# Designing a minibinder against a PgdA/CDA1 family deacetylase

How does a helical binder hold on to a surface made mostly of loops? This site mixes aromatic and aliphatic side chains with exposed backbone groups, so a partner has to cover greasy surface without stranding polar atoms away from water. The target is a peptidoglycan/xylan/chitin deacetylase of the PgdA/CDA1 family, from the Terrabacteria group.

Target sequence: MKRLVLTFDDGPDPIYTRKILDILKDENIKASFFVVAKNALQYPELIERMKNEGHCIALHSLEHRHAFLCGYGYTKYDFSKSLELLHNMDCNIRYYRPPWGVRNIFTKIFVKKHNLQMVLWDVMVGDWKAGNTPEILANKIEKKIFDGAIICLHDGCEKYGGVKGSPFNTIDALKIAIPKLKEEGYNFVTVEEFLNHA

Starting 90-residue minibinder: SRRKRRLKRLKREILKRLKKDQKELREMMNNALKYLEENPDVPDEIVEEMLKGQEEILEIAKKQGGKITKEQIKKYRDKQQEISKKLPKQ

Predicted starting complex, target first:
């Protein structure tokens, strides 16, 4: 059976993340959420729901600061504070994705220090951009994915440069794409399951 | 290119105008210049916004003998973070 790793950056968001979790529950599939730690702190009920429904929770920085604005001291603080916040929410964080996919020379040091694994992506469909429709996004997803692909989508991008309301297109695209991908033989696995040979 | 020359001049100005004890500000500014060198596809208007901010804080440093307050550093950082929302994902 083919595997697809569905991932979401920038959340949780009180509207979009909840709607995405509803889809995942309705389709009985698992995904992975790279959360901004300050957003997680603001919406702990969504973090609890992710845990209870079997999703992977991973780190997407403390506050989504671009790596070129982070020196050694801030980078150290970003990782240690983020992990403290998520640990206090009973999250066992093993995976990290840097904002914009950009790291500085200190990022690798603290990823290693905290026994994290950096997870980028194979597929990006630009779901934060203007001009998308659910049908356009669904077609991009279906066309670009392959067995073992990690796809990066966004459930909270409005705070960080995404077009307002763009996650509604992502949500509706998933309603179109998930049933088709299941019919094509894809099994939706978490980052944890994929990297531990699940 | 004109971008390369401007980046090279700014690197020299950072070294000249900022005191050694401003290490994190220097790191942040030099990291931004390195990012722009490595990412030539960044639109010129975004590059201009980023570099104007650097020129402004360097002018402050010149007037204050190399001293930059925590508030001035925060203003620079916050402005650069807002600009960074326009940058492409890698």
């Amino acid at each position: 059976m083919k595997r697809l790793v569905l991932t979401f950056d920038d959340g949780p968001d009180p509207i979009y993340t909840r709607k995405i979790l509803d889809i995942l529950k309705d389709e009985n599939i698992k995904a992975s959420f790279f959360v901004v730690a300050k957003n997680a702190l603001q919406y702990p009920e969504l973090i609890e729901r992710m845990k209870n429904e079997g999703h992977c929770i991973a780190l997407h920085s403390l506050e989504h600061r671009h790596a070129f604005l982070c020196g050694y001291g801030y980078t150290k603080y970003d990782f240690s504070k983020s992990l403290e916040l998520l640990h206090n929410m009973d999250c066992n964080i093993r995976y990290y994705r840097p904002p914009w996919g950009v790291r500085n020379i200190f990022t690798k040091i603290f990823v290693k220090k905290h026994n994290l694994q950096m997870v980028l992506w194979d597929v990006m469909v630009g779901d934060w951009k203007a001009g998308n429709t659910p049908e356009i996004l669904a077609n991009k997803i279906e066309k670009k994915i392959f067995d073992g692909a990690i796809i990066c989508l966004h459930d909270g991008c409005e705070k960080y440069g995404g077009v307002k309301g763009s996650p509604f297109n992502t949500i509706d695209a998933l309603k179109i794409a998930i049933p088709k991908l299941k019919e094509e033989g894809y099994n939706f696995v978490t980052v944890e399951e994929f990297l531990n040979h699940a | 290119s004109r971008r390369k020359r401007r980046l090279k001049r700014l690197k020299r100005e950072i070294l000249k105008r900022l005191k050694k004890d401003q290490k994190e500000l220097r790191e942040m500014m030099n990291n931004a210049l390195k990012y722009l060198e490595e990412n030539p596809d960044v639109p010129d208007e975004i590059v201009e916004e980023m570099l104007k901010g650097q020129e402004e804080i360097l002018e402050i440093a010149k007037k204050q003998g190399g001293k930059i307050t925590k508030e001035q550093i925060k203003k620079y950082r916050d402005k650069q973070q807002e600009i960074s929302k326009k940058l492409p994902k890698q």

All structures and binding changes here are computed, not measured. Each step mutates the parent sequence, meaning the best design so far, and mutations carry forward only where stated. Residues belong to the binder unless identified as the target's.

## Step 1: Leu87Met

With Leu87Met, predicted binding comes out weaker than for the parent sequence. Leu87, in the C-terminal loop, rests against target His66 and Phe68. Methionine keeps only the phenylalanine contact, and Lys89 loses touch with target Met124. Branched leucine probably seats this tail better than a flexible, linear chain.

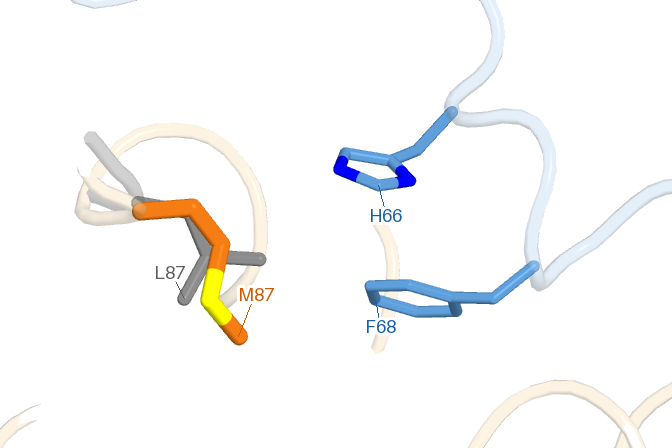
Leu87Met, with the old side chain in gray, the new one in orange, and target His66 and Phe68 in blue. Dashes in these pictures mark polar contacts in a single prediction; the text follows the consensus of the predictions, so the two can differ.

## Step 2: Glu27His

Modelled binding of the target deteriorates after Glu27His. On helix 2, Glu27 lies against target Phe106 and hydrogen bonds to the backbone of target Tyr72. Histidine preserves the packing but drops the bond, which likely explains the cost.

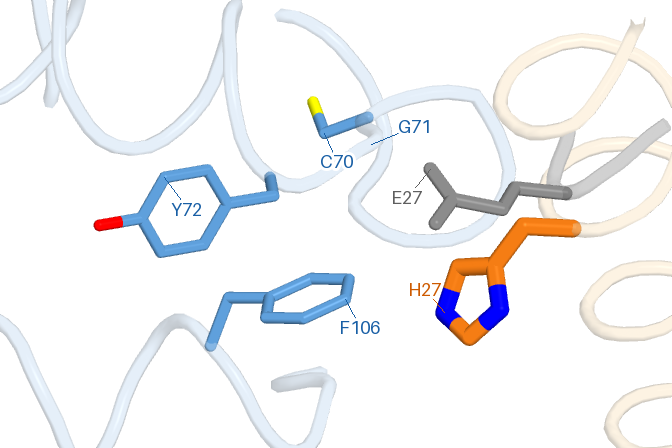
Glu27His beside target Gly71, Tyr72 and Phe106.

## Step 3: Leu87Glu and Lys89Gly

Here Leu87Glu and Lys89Gly sharply lower predicted binding. In the parent, Leu87 covers target His66 and Phe68, while Lys89 reaches target Trp100, Met124, Trp128 and His154. The variant cannot be placed reliably. Charging one hydrophobic contact and deleting the other side chain could each loosen the tail.

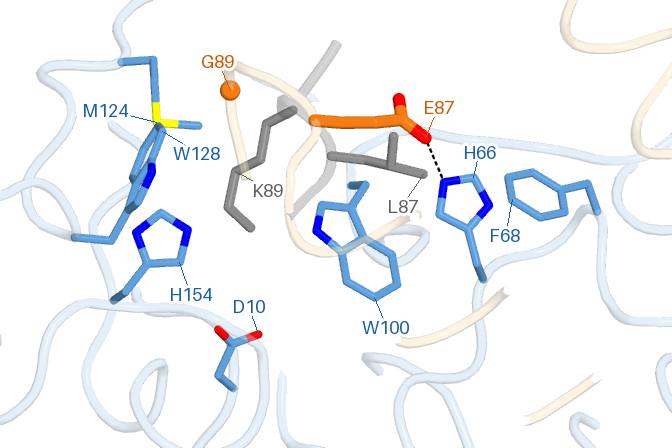
Leu87Glu and Lys89Gly with target His66, Phe68, Trp100, Trp128 and His154.

## Step 4: Glu24His and Glu27Tyr

With Glu24His and Glu27Tyr, computed binding is weaker than the parent's. Position 24 on helix 2 loses its contact with target Gly71. Tyr27 touches target Gly71 and Phe106 but lacks the backbone bond to target Tyr72. Rings seem poor substitutes for carboxylates here, though the two effects are not separated.

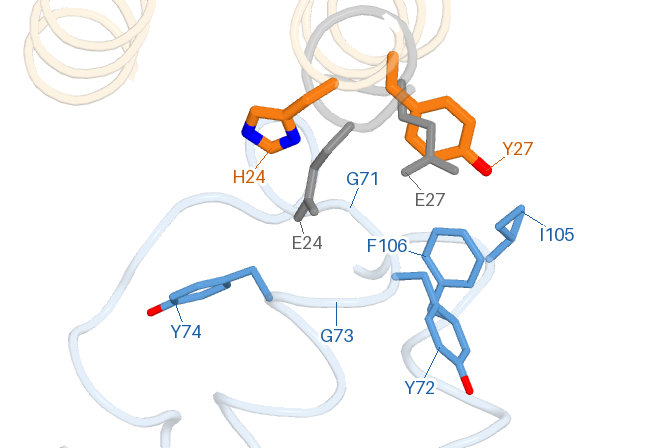
Glu24His and Glu27Tyr near target Gly71, Tyr72 and Phe106.

## Step 5: Ala32Gln, Gln80Phe and Lys89Tyr

Predicted binding deteriorates greatly after Ala32Gln, Gln80Phe and Lys89Tyr. Each position keeps its partners: target Phe68 for 32, target Leu69 for 80, and the pocket around target Trp100 and His154 for 89. Gln81 loses a backbone bond to target His66, but the contacts hardly explain so large a drop.

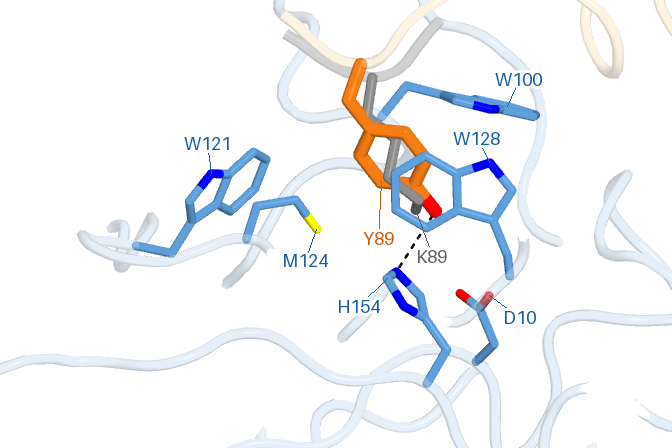
Lys89Tyr among target Trp100, Met124, Trp128 and His154.

## Step 6: Lys62Glu, Gln81Asp and Lys85Glu

Here Lys62Glu, Gln81Asp and Lys85Glu lower modelled binding substantially, leaving no trustworthy pose. Lys62 has no stable partner in the parent. On helix 4, however, Gln81 bonds to the target backbone at His64 and His66, and Lys85 does so at target Lys159. Carboxylates cannot donate hydrogen bonds, so they may fail to replace these links.

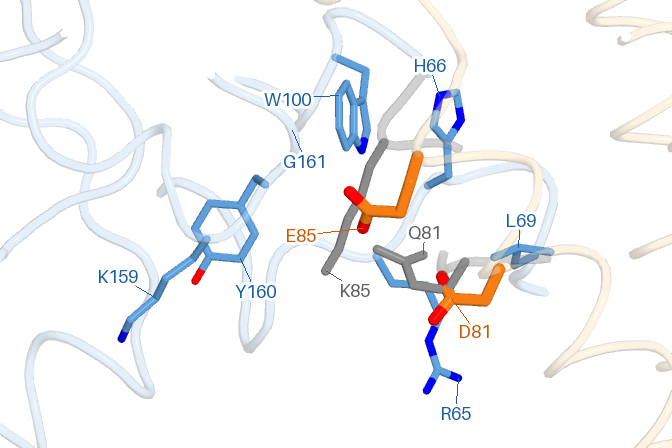
Gln81Asp and Lys85Glu with target Arg65, His66, Lys159 and Tyr160.

## Step 7: Glu27Asp, Leu51Ile and Lys89Tyr

With Glu27Asp, Leu51Ile and Lys89Tyr, predicted binding comes out stronger, and all three enter the parent sequence. The shorter Asp27 retains glutamate's contacts and adds target Gly71. Position 51 on helix 3 has no lasting target contact either way. Tyr89 sits against target Trp100, Trp128 and His154, here without lysine's hydrogen bond or its contact with target Met124.

Elsewhere, Glu24 gains a backbone bond to target Gly71, Met28 meets target Cys70, and Lys34 meets target Ile105, while Gln81 and Lys85 give up some contact. A closer fit of helix 2 may be responsible, but no single mutation can take the credit.

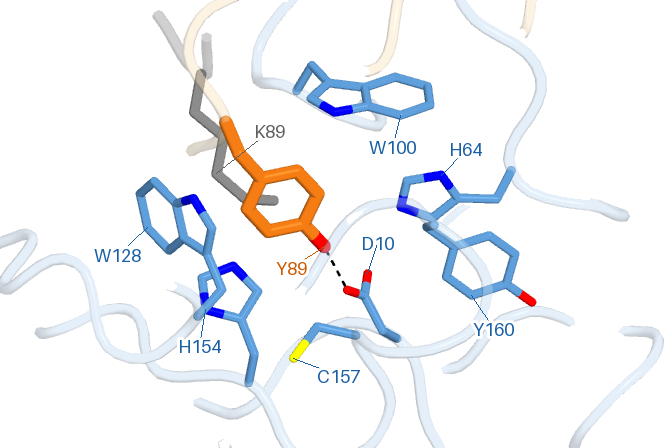
Lys89Tyr with target Trp100, Trp128, His154 and Tyr160.

## Step 8: Gln81Val, Ser84Tyr and Gln90Leu

Computed binding deteriorates severely after Gln81Val, Ser84Tyr and Gln90Leu. Valine cannot reproduce the side-chain hydrogen bonds of Gln81, tyrosine may crowd the place where Ser84 meets target His66, and leucine alters the tail beside target Trp100 and Gly101. Without a dependable pose, these explanations remain guesses.

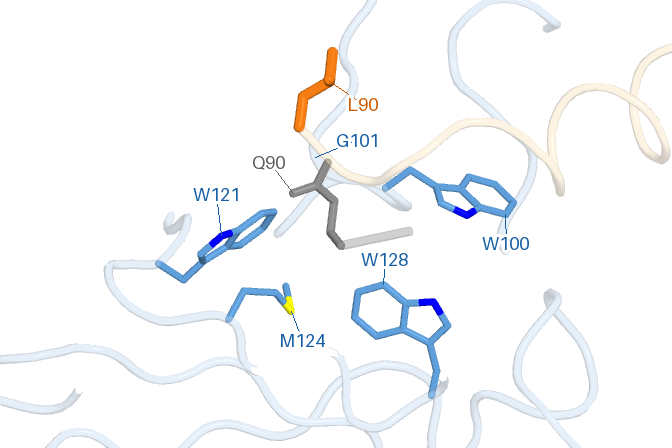
Gln90Leu near target Trp100 and Gly101, with the variant laid onto the earlier design's pose.

## Step 9: Lys23Phe

Here Lys23Phe strongly lowers predicted binding. Lys23 on helix 2 only grazes target Tyr72, and phenylalanine finds no stable partner. Nearby, Glu24 and Asp27 lose backbone bonds to target Tyr74 and Tyr72, respectively. Helix 4 regains some contacts, but apparently too little to offset the disturbance.

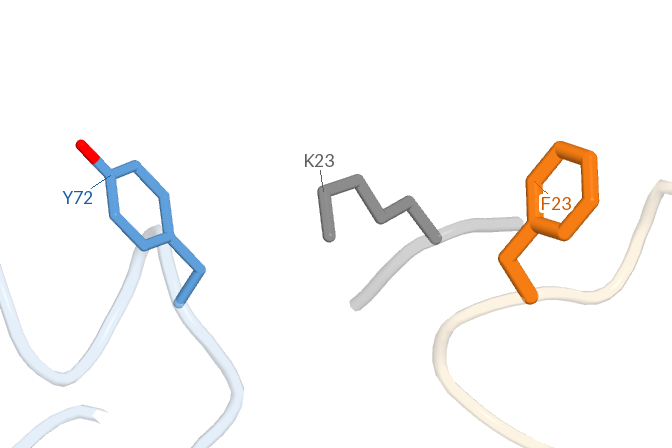
Lys23Phe beside target Tyr72.

## Step 10: Leu87Asn

With Leu87Asn, modelled binding comes out far weaker than the parent's. Asparagine gives up leucine's contact with target Phe68, and new contacts from Arg77 and Pro88 do not compensate. The two side chains have similar shapes, which suggests that hydrophobicity matters here.

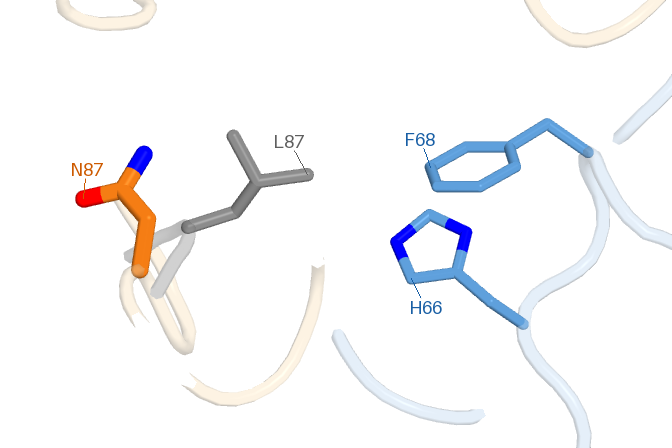
Leu87Asn next to target His66 and Phe68.

## Step 11: Asn30Gln

Predicted binding remains comparable after Asn30Gln. Neither amide engages the target consistently from this helix 2 position, so the added length probably matters little. The parent keeps Asn30.

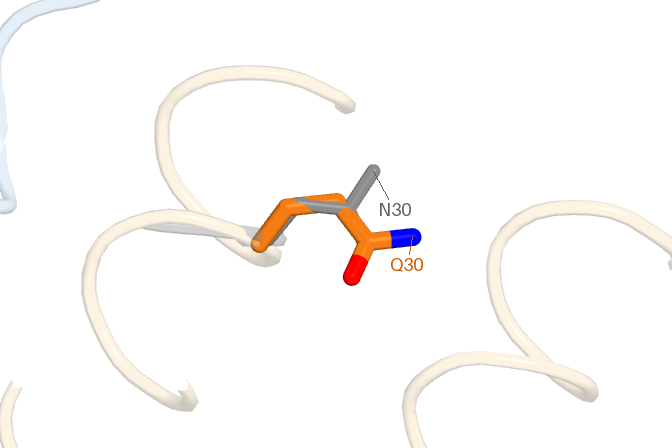
Asn30Gln, with no target residue near enough to draw.

## Step 12: Asn30Gln and Gln80Phe

Here Asn30Gln and Gln80Phe lower computed binding. On helix 4, Gln80 touches target Leu69, and phenylalanine extends this to target Phe68, but Arg77 loses target Arg65. Since Asn30Gln alone is about neutral, Gln80Phe looks like the liability in this background, despite its extra packing.

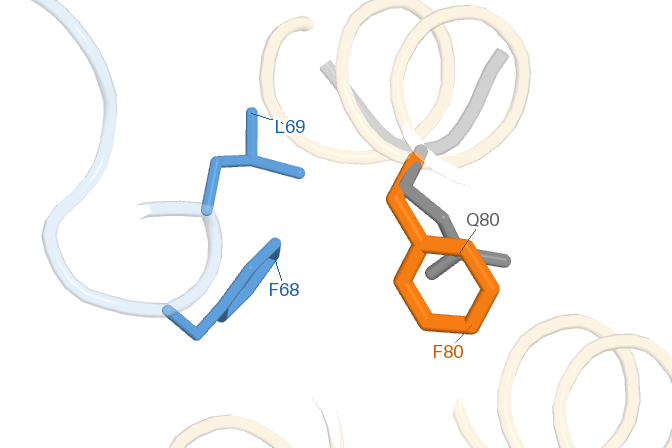
Gln80Phe with target Phe68 and Leu69.

## Step 13: Gly53Ala and Gln80Phe

With Gly53Ala and Gln80Phe, predicted binding is much weaker than the parent's. Phe80 again spans target Phe68 and Leu69, while Gln90 loses target Gly101. Position 53 on helix 3 stays off the interface. Its new methyl might disturb the binder's own packing, but the contacts do not settle this.

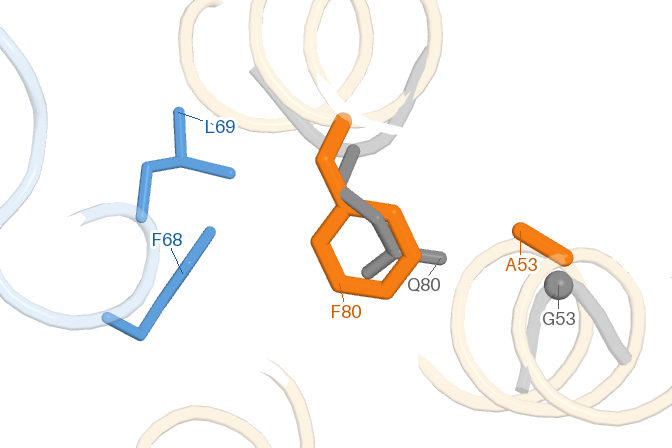
Gly53Ala and Gln80Phe, shown with target Phe68 and Leu69.

## Step 14: Arg2Lys and Gln80Phe

Modelled binding deteriorates after Arg2Lys and Gln80Phe. Position 2 on helix 1 has no regular target partner before or after. Phe80 adds target Phe68 and Arg77 picks up target Leu69, so the contacts leave the decline unexplained.

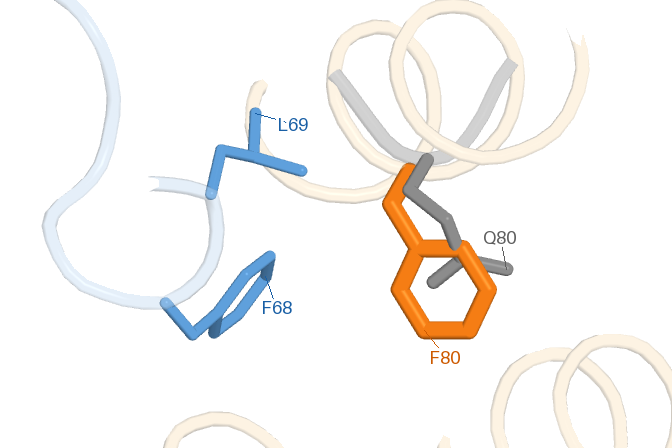
Gln80Phe beside target Phe68 and Leu69.

## Step 15: Lys11Val and Gln80Phe

Here Lys11Val and Gln80Phe raise predicted binding, and both carry forward. Phe80 covers target Phe68 and Leu69 as in the preceding steps, while position 11 on helix 1 remains out of contact. Asn31 gains a backbone bond to target Ile105 and Arg77 reaches target Leu69, although Glu24 and Met28 shed some contacts. Because the same Phe80 packing also accompanies losses, the gain may reflect an indirect effect of Val11 or of the pair.

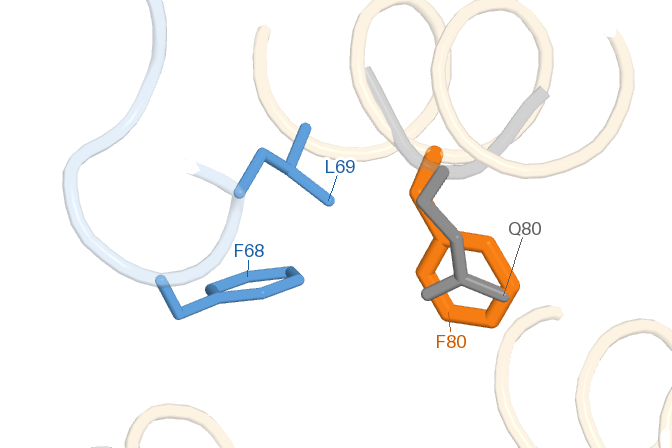
Gln80Phe near target Phe68 and Leu69.

## Step 16: Glu24Ser, Asn31Tyr and Phe80Trp

With Glu24Ser, Asn31Tyr and Phe80Trp, computed binding comes out far weaker, and the pose is uncertain. In the parent, Glu24 bonds to the backbone of target Gly71, and Asn31 bridges that of target Cys70 and Ile105. Serine may be too short, tyrosine too bulky, or tryptophan too large to lie over target Phe68 and Leu69.

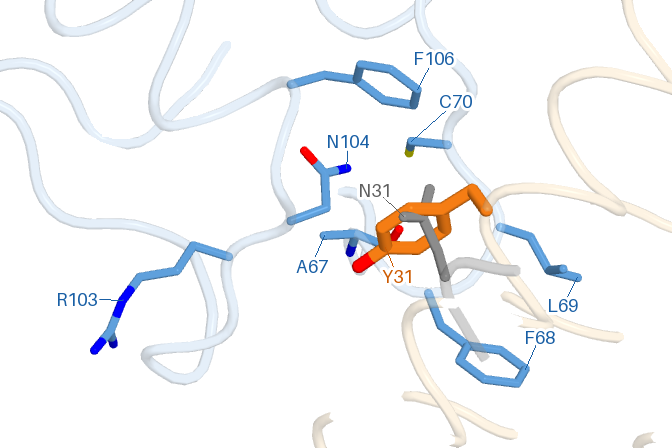
Asn31Tyr among target Phe68, Cys70, Asn104 and Phe106.

## Step 17: Ala32Gln

Predicted binding improves after Ala32Gln, which joins the parent sequence. Alanine on helix 2 scarcely reaches target Phe68, whereas glutamine lies against it, and Asn31 adds packing with target Ile105. The longer chain plausibly fills a gap. This mutation is also part of the unfavorable trio in step 5, so a combination's result need not apply to each member.

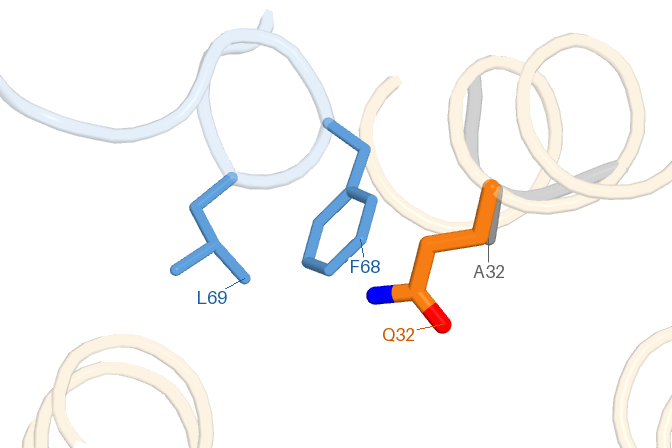
Ala32Gln beside target Phe68 and Leu69.

## Step 18: Glu24Gln and Lys85Ile

Here Glu24Gln and Lys85Ile greatly lower modelled binding. Gln24 lets go of target Gly71. Ile85 keeps target Tyr160 and Gly161 and adds target Trp100, but forfeits the backbone bond to target Lys159. Gln81 also loses its bond to target His64. Added hydrophobic contact apparently cannot repay these polar losses.

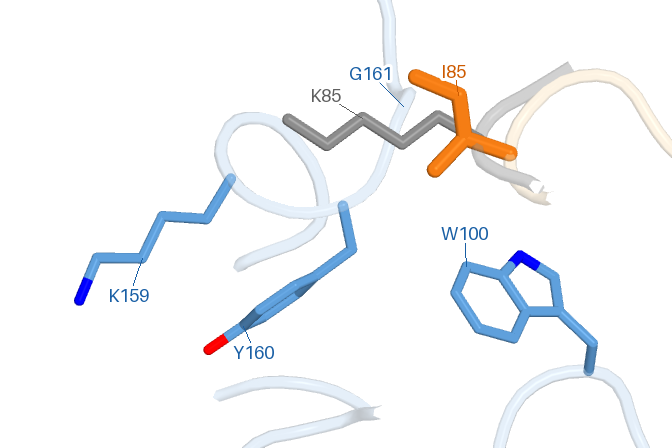
Lys85Ile with target Trp100, Lys159, Tyr160 and Gly161.

## The resulting design

The best design is the one from step 17, carrying Lys11Val, Glu27Asp, Ala32Gln, Leu51Ile, Gln80Phe and Lys89Tyr. Its predicted binding is far better than the starting design's, and its interface is modelled with confidence.

Final sequence: SRRKRRLKRLVREILKRLKKDQKELRDMMNNQLKYLEENPDVPDEIVEEMIKGQEEILEIAKKQGGKITKEQIKKYRDKFQEISKKLPYQ

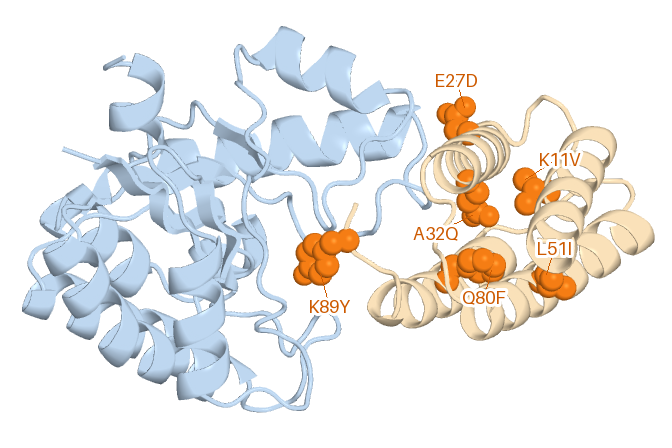
The final complex, with the target in pale blue, the binder in pale orange, and side chains that differ from the start as orange spheres.

## What this target wants from a binder

The predictions favor close cover of target Phe68 and Leu69, supplied by Met28, Gln32, Tyr35, Met50, Phe80 and Leu87. Single mutations support leucine over methionine or asparagine at 87, and glutamine over alanine at 32. Phe80 is part of a gain only alongside Val11. Tyr89 fits the pocket of target Trp100, Trp121, Met124, Trp128 and His154, though its own contribution is never isolated.

Around that core, the models favor polar side chains that bond to the target backbone: carboxylates at 24 and 27, amides at 31 and 81, and lysine at 85. Much of this evidence comes from combined mutations.

The predictions argue against rings at 23 and 27, polar residues at 87, and trading backbone hydrogen bonds for bulk. Extra contacts alone do not ensure better predicted binding, so judge each mutation together with what its neighbors lose.